# A minibinder against a YbjN domain-containing protein

The starting design is an 83-residue minibinder set against a YbjN domain-containing protein from Sphingomonadaceae. All structures and binding effects described here are computed, not measured.

Target sequence: MKKRYFLLGLGLALGTLASSVQAKDDKPCGANMVCASDPNTIVAALQKAGYKAKLGKDGVGDPEIDSAASGYSFSIYFYDCVEHKQCAAIQFYVSFEADPQNTEAFANKWNTDKRFLRARVNDKKELVFDHDVSTIGGLNQTNFADLLEWMASALNDVRAYLNPKK

Starting design: QDVRDLTDPEFKEVVRNAVYQALGKDFDDDDADDPLQKKVPSVSDETVEVIEKTYEKFIKSSPDLSPSALQSQLAAAFAAALS

The binder lies across the target's strands and their neighbouring loops. From helix 1, binder K12 forms salt bridges with target D58 and D62, while E13 and R16 meet the target tyrosines Y93, Y77 and Y79. In the long loop that follows, binder Q37 rests on target Y72 and F96, and K38 makes a backbone hydrogen bond with target S95 and a salt bridge with E126. Helix 2 adds contacts around target K57 to G61.

## The margins of the interface

Predicted affinity following F to K at position 11 and L to N at position 36 turns out higher. Binder F11 has no steady contact, whereas K11 packs on target V60, presumably through the hydrocarbon part of its side chain. Binder N36 keeps the backbone hydrogen bond to target E97. Both mutations replace a hydrophobic group with a polar one, and neither is tested alone. This becomes the working design.

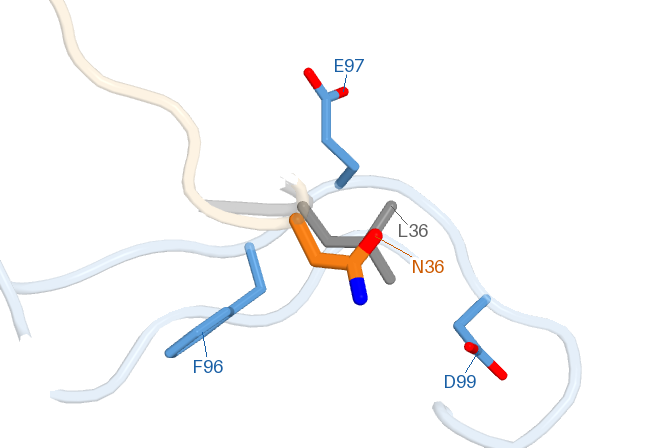
L to N at position 36 near target F96, E97 and D99, with the old side chain gray, the new one orange and target residues blue. Each close-up shows one of several predicted models, with close polar atoms joined by dashes; some don't hold up in repeat predictions, and the text doesn't count them.

Versus the working design, K to F at position 11 with Q to K at position 73 is predicted to bind far worse. The model finds no reliable placement for the binder. Losing the lysine on target V60 may contribute, but the starting design docks with F11, so the new charge on binder helix 3 is also suspect. Neither mutation is kept.

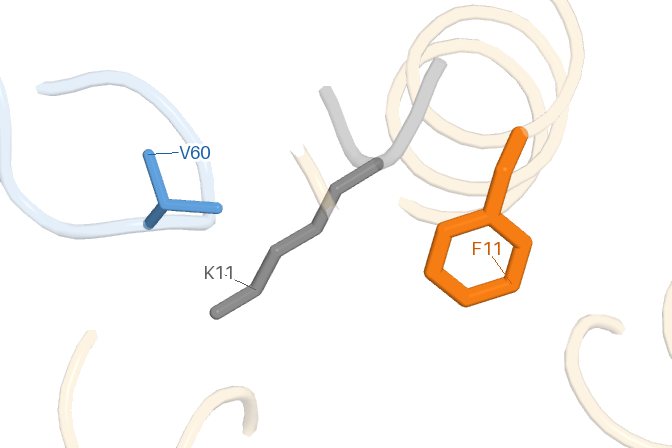
K to F at position 11 beside target V60, overlaid on the earlier pose.

With T to A at position 54 and K to Q at position 57, the binder likely ranks above the working design. Neither helix 2 position holds a target contact before or after, and the only new feature, binder D26 approaching target D66, pairs like charges. Contacts do not explain the gain, though alanine may help stabilize the helix. Both mutations carry forward.

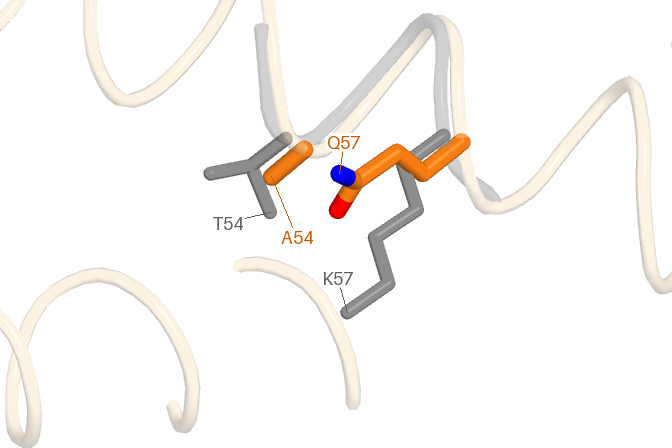
T to A at position 54 and K to Q at position 57, with no target residue near enough to draw.

## The loop along target S95

The next design takes D to Q at position 28 and K to N at position 38. The predicted outcome is a steep decline, with no dependable complex. Binder D28 has no steady contact to lose, but K38 lies along target S95, F96 and E97 and pairs with E126. Short, neutral asparagine probably cannot replace that reach and charge.

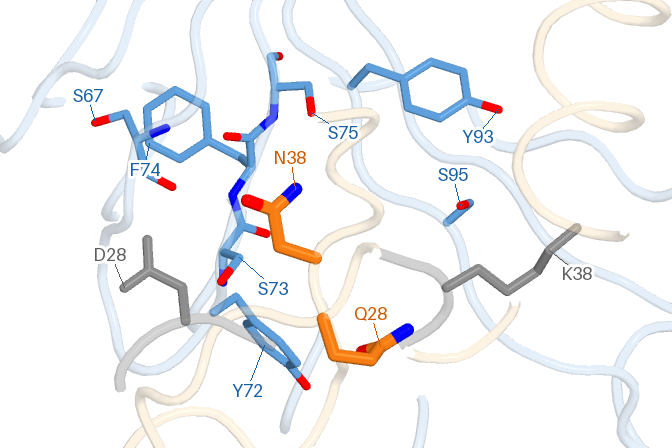
K to N at position 38 and D to Q at position 28, overlaid on the earlier pose near target Y72, S73 and S95.

The modelled interaction with Q to T at position 37 and S to D at position 42 loses much of its strength, and the binder's position becomes uncertain. Threonine may be too short to cover target Y72 and F96 and hydrogen-bond to the S73 backbone as binder Q37 does. Binder S42 sits on target G56 and E64, so aspartate there risks repulsion. Either could be responsible.

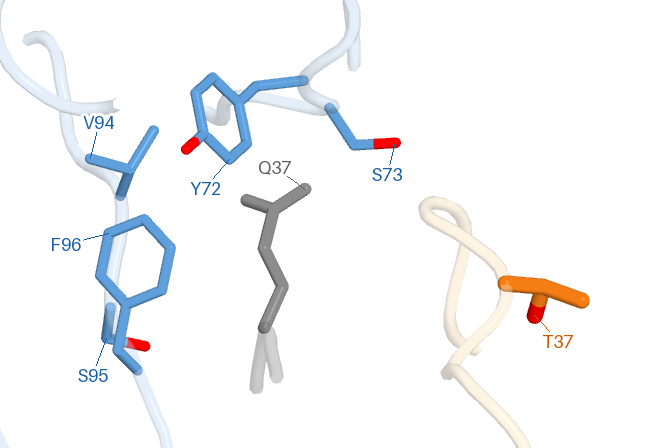
Q to T at position 37, overlaid on the earlier pose near target Y72, S73 and F96.

Computed affinity following K to T at position 38 and E to I at position 52 turns out far lower, and no convincing pose emerges. Threonine, like asparagine, cannot form a salt bridge with target E126. Binder E52 makes no steady contact, which points toward position 38, although an effect on helix 2 remains possible.

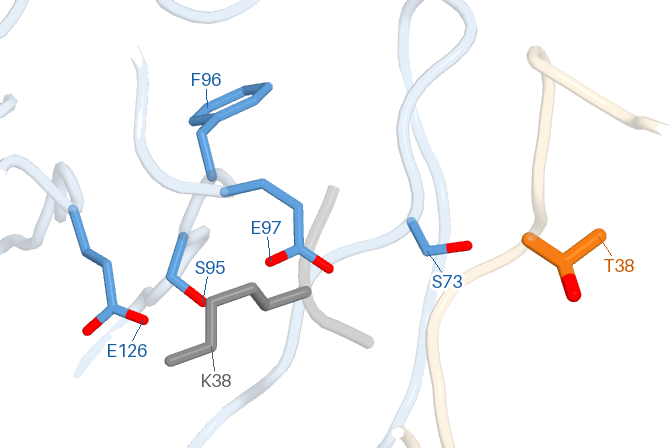
K to T at position 38, overlaid on the earlier pose near target S95, F96, E97 and E126.

## Around target G59 and D66

Four mutations come together: V to R at position 15, A to M at 32, I to T at 51 and E to Q at 56. Versus the working design, this one is predicted to bind worse. Binder R15 keeps target V60 but leaves G59, which T51 only grazes. Binder M32 settles on target S73, and position 56 stays clear. Binder E13 and R16 also lose hydrogen bonds to target Y93 and Y77. The exposed backbone at target G59 may prefer a close hydrophobic cover.

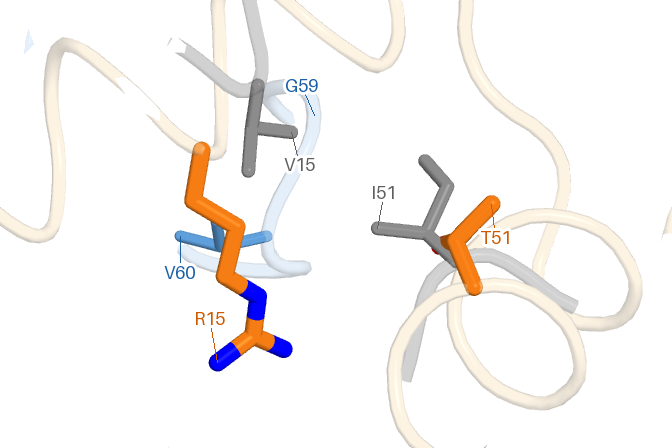
V to R at position 15 and I to T at position 51 beside target G59 and V60.

With D to Y at position 26 and E to L at position 56, the binder likely ranks far below the working design. Tyrosine removes the like-charge pairing with target D66, but neither new side chain finds a steady partner. The binder shifts, losing the hydrogen bond from its E13 to target Y93 and the packing of its K38 on target E97. The contacts do not reveal why it moves.

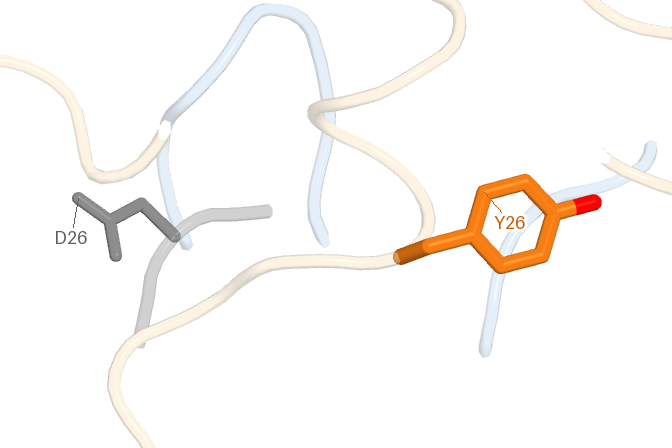
D to Y at position 26, with the old binder overlaid on the new pose and no target residue near enough to draw.

Another design carries D to E at position 26 and S to H at position 42. The predicted outcome is a large decline. Binder E26 holds no steady contact, while H42 spreads over target K54, G56 and D66 and hydrogen-bonds to E64 and D66. Helix 1 gains some contacts but loses its hydrogen bonds to target Y93 and Y77. The bulkier histidine may gain locally at the expense of the fit elsewhere.

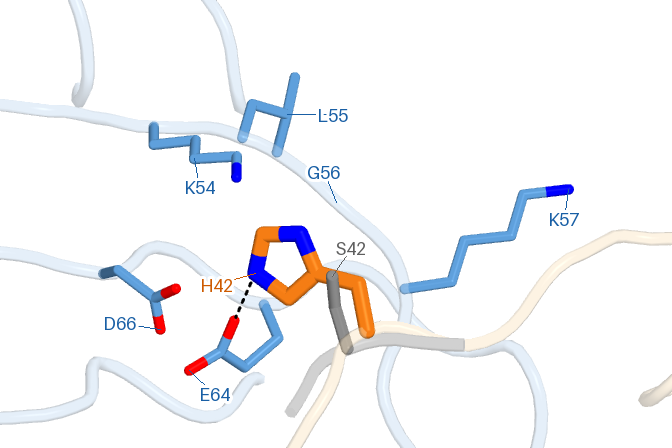
S to H at position 42 among target K54, G56, E64 and D66.

## The loop around target Y72

The interaction made with Q to E at position 37 and E to R at position 52 is predicted to weaken sharply. No trustworthy pose remains. Glutamate keeps the length of binder Q37 but brings a charge beside target Y72 and F96, while arginine reverses a helix 2 charge that has no steady target partner. This design cannot separate the two.

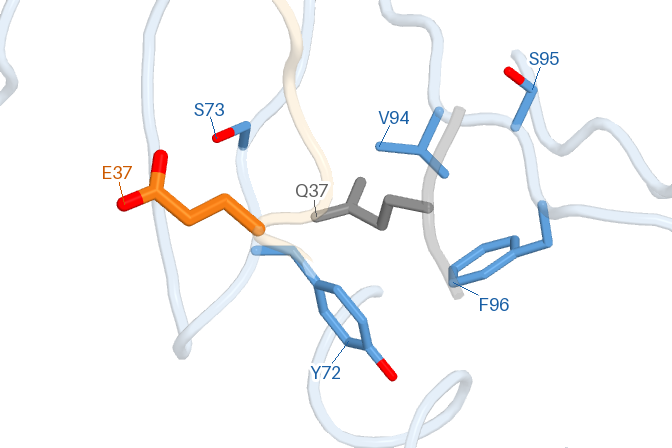
Q to E at position 37, overlaid on the earlier pose near target Y72, S73 and F96.

Predicted affinity following D to A at position 34 and Q to E at position 37 turns out about unchanged. Binder A34 still rests on target Y72. Binder E37 preserves the glutamine's contacts and adds packing on target S73 and V94. Glutamate can therefore fit here. Either the arginine at position 52 drives the previous loss, or removing binder D34 offsets the added charge. The working design stays as it is.

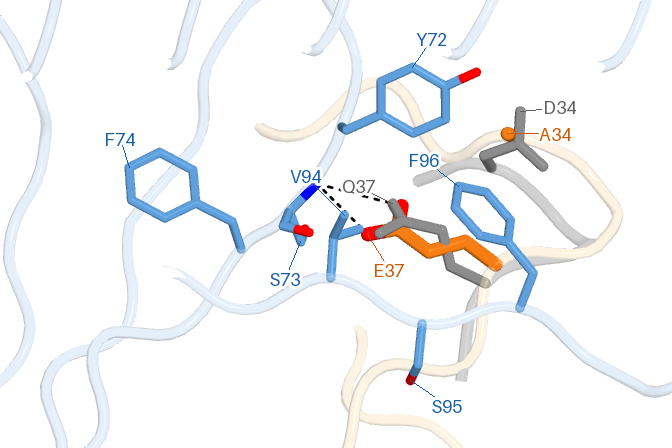
Q to E at position 37 and D to A at position 34 near target Y72, S73, V94 and F96.

Versus the working design, D to R at position 30 with D to N at position 31 is expected to bind about equally well. Binder position 30 loses a faint contact with target K52, and N31 trades the salt bridge to that lysine for light contact with target A68, G71 and S73. That bridge appears dispensable, as exposed ion pairs often are. The mutations are not kept.

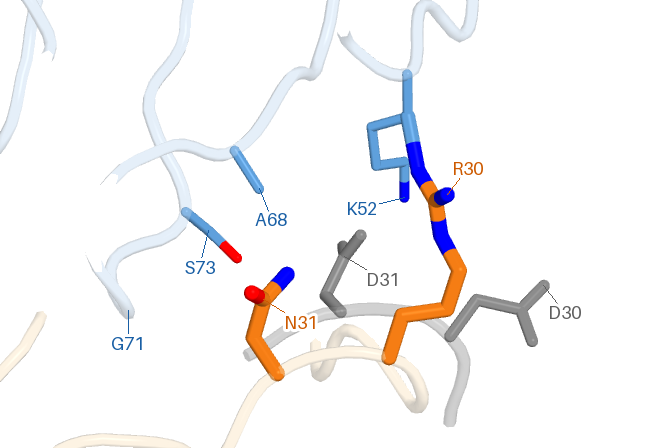
D to N at position 31 and D to R at position 30 near target K52, A68, G71 and S73.

With A to N at position 32 and D to Y at position 34, the binder likely ranks below the working design. Binder N32 brushes target G71 and S73 just as alanine does. Binder Y34 keeps target Y72 and extends to F96, R159 and L162. The extra packing brings no net benefit, and the contacts leave the decline unexplained.

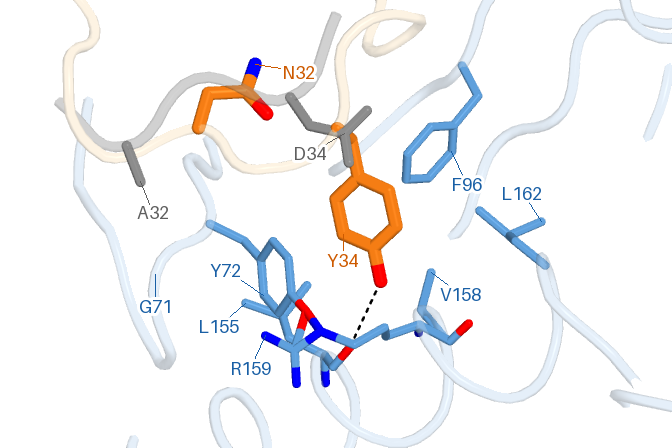
D to Y at position 34 and A to N at position 32 near target G71, Y72, F96, R159 and L162.

## Helix 1 and the long loop

The binder next takes K to G at position 11 and R to F at position 16. The predicted outcome is a large decline. Binder G11 gives up what is by now a light contact with target V60. Binder F16 still packs on target Y77 but loses the arginine's hydrogen bond to it and its packing on Y93, and the pose moves. Glycine may also loosen the helix, so both mutations could contribute.

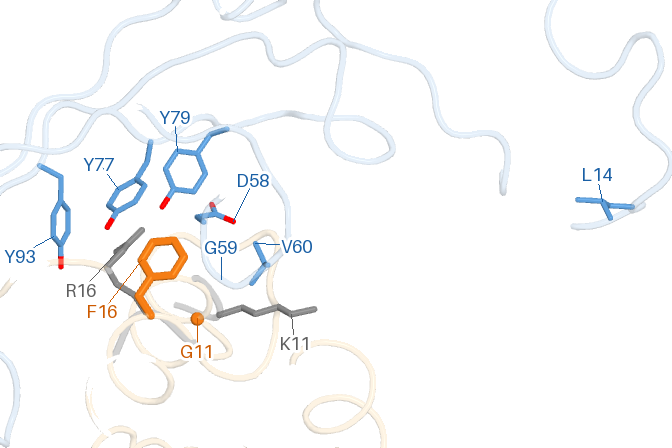
R to F at position 16 and K to G at position 11 near target V60, Y77, Y79 and Y93.

The modelled interaction with D to S at position 34, N to V at 36, K to Q at 38 and E to K at 52 loses much of its strength. The binder shifts: its S34 leaves target Y72, V36 loses the backbone bond to target E97, and position 52 remains out of contact. Binder Q38 still lies on target S95 and F96 but lacks the backbone bond and the E126 salt bridge, again suggesting that lysine matters.

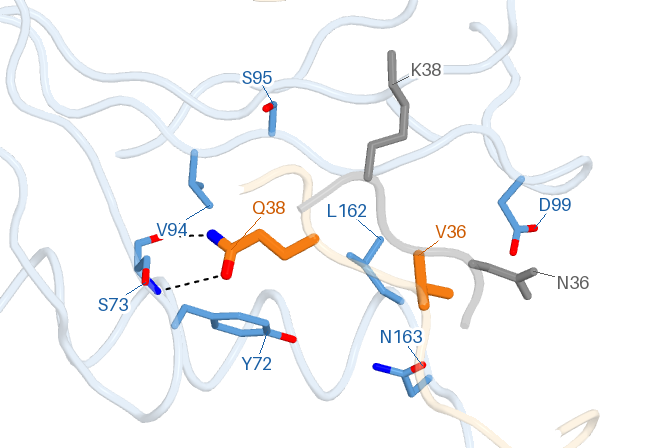
K to Q at position 38 and N to V at position 36 near target Y72, S73 and S95, with the old binder overlaid on the new pose.

Computed affinity following D to N at position 8 and K to N at position 38 turns out far lower, with no credible docking. Binder D8 only skims target Y79. Asparagine at position 38 now gives the same result with two different companion mutations, making the missing lysine the likeliest cause.

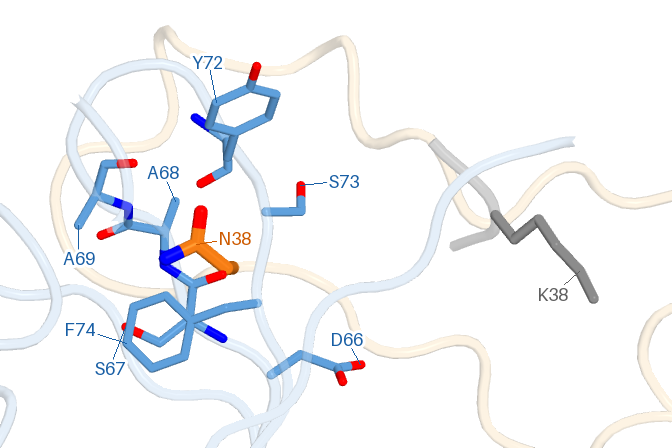
K to N at position 38, overlaid on the earlier pose near target D66, Y72 and S73.

A further design combines V to Q at position 19, L to K at 23, D to E at 33 and Q to Y at 73. Versus the working design, it is predicted to bind better. Binder E33 packs on target G71 and restores a backbone hydrogen bond present in the starting design. The other three make no steady contact, with position 19 giving up a slight touch on target G59. Elsewhere, binder K25 gains a salt bridge to target E97, while R16 loses its hydrogen bond to Y77 and I51 its packing on G59. No single mutation can be credited, and all four are kept.

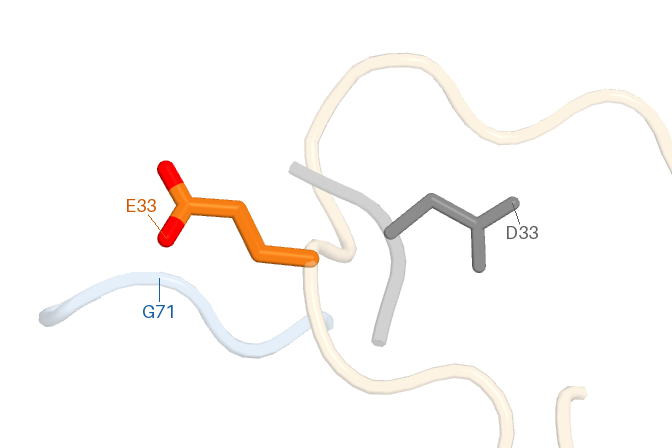
D to E at position 33 beside target G71.

## The complete interface

That last design is the best overall. It carries eight mutations, has a confidently modelled interface and is predicted to bind far better than the start.

Final design: QDVRDLTDPEKKEVVRNAQYQAKGKDFDDDDAEDPNQKKVPSVSDETVEVIEKAYEQFIKSSPDLSPSALQSYLAAAFAAALS

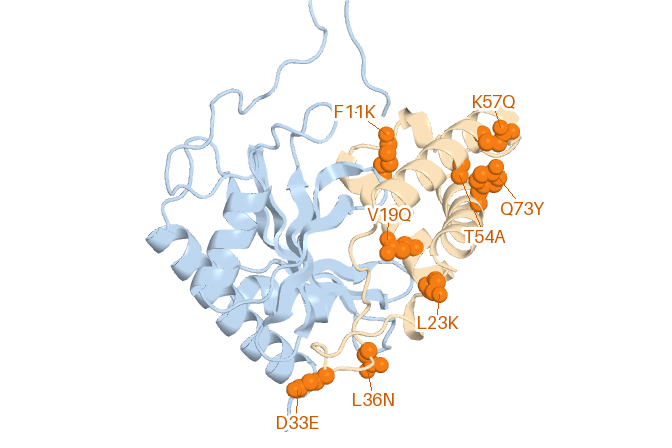
The whole final complex, with the target pale blue, the binder pale orange and side chains that differ from the start as orange spheres.

## What the target wants

The predictions most consistently favor lysine at binder position 38, long enough to lie along target S95 to E97 and charged to meet E126. Position 37 suits glutamine against target Y72 and F96, with glutamate tolerated alongside alanine at 34. Backbone hydrogen bonds from binder positions 33, 36, 38 and 43 secure the loop in the final model.

On helix 1, the favored designs keep lysine at 12 for target D58 and D62, and glutamate at 13 and arginine at 16 for the tyrosine patch around Y93. They place lysine at 11 and valine at 15 against target V60. Small serine at binder position 42 fits beside target G56 and E64.

The predictions argue against short or neutral replacements at binder position 38, and more tentatively against threonine at 37, acid or bulk at 42, and new aromatics at 16, 26 or 34. Every design that replaces binder E52 also fares much worse, though each carries another plausible cause. All mutations are tested in groups, so these preferences remain inferences.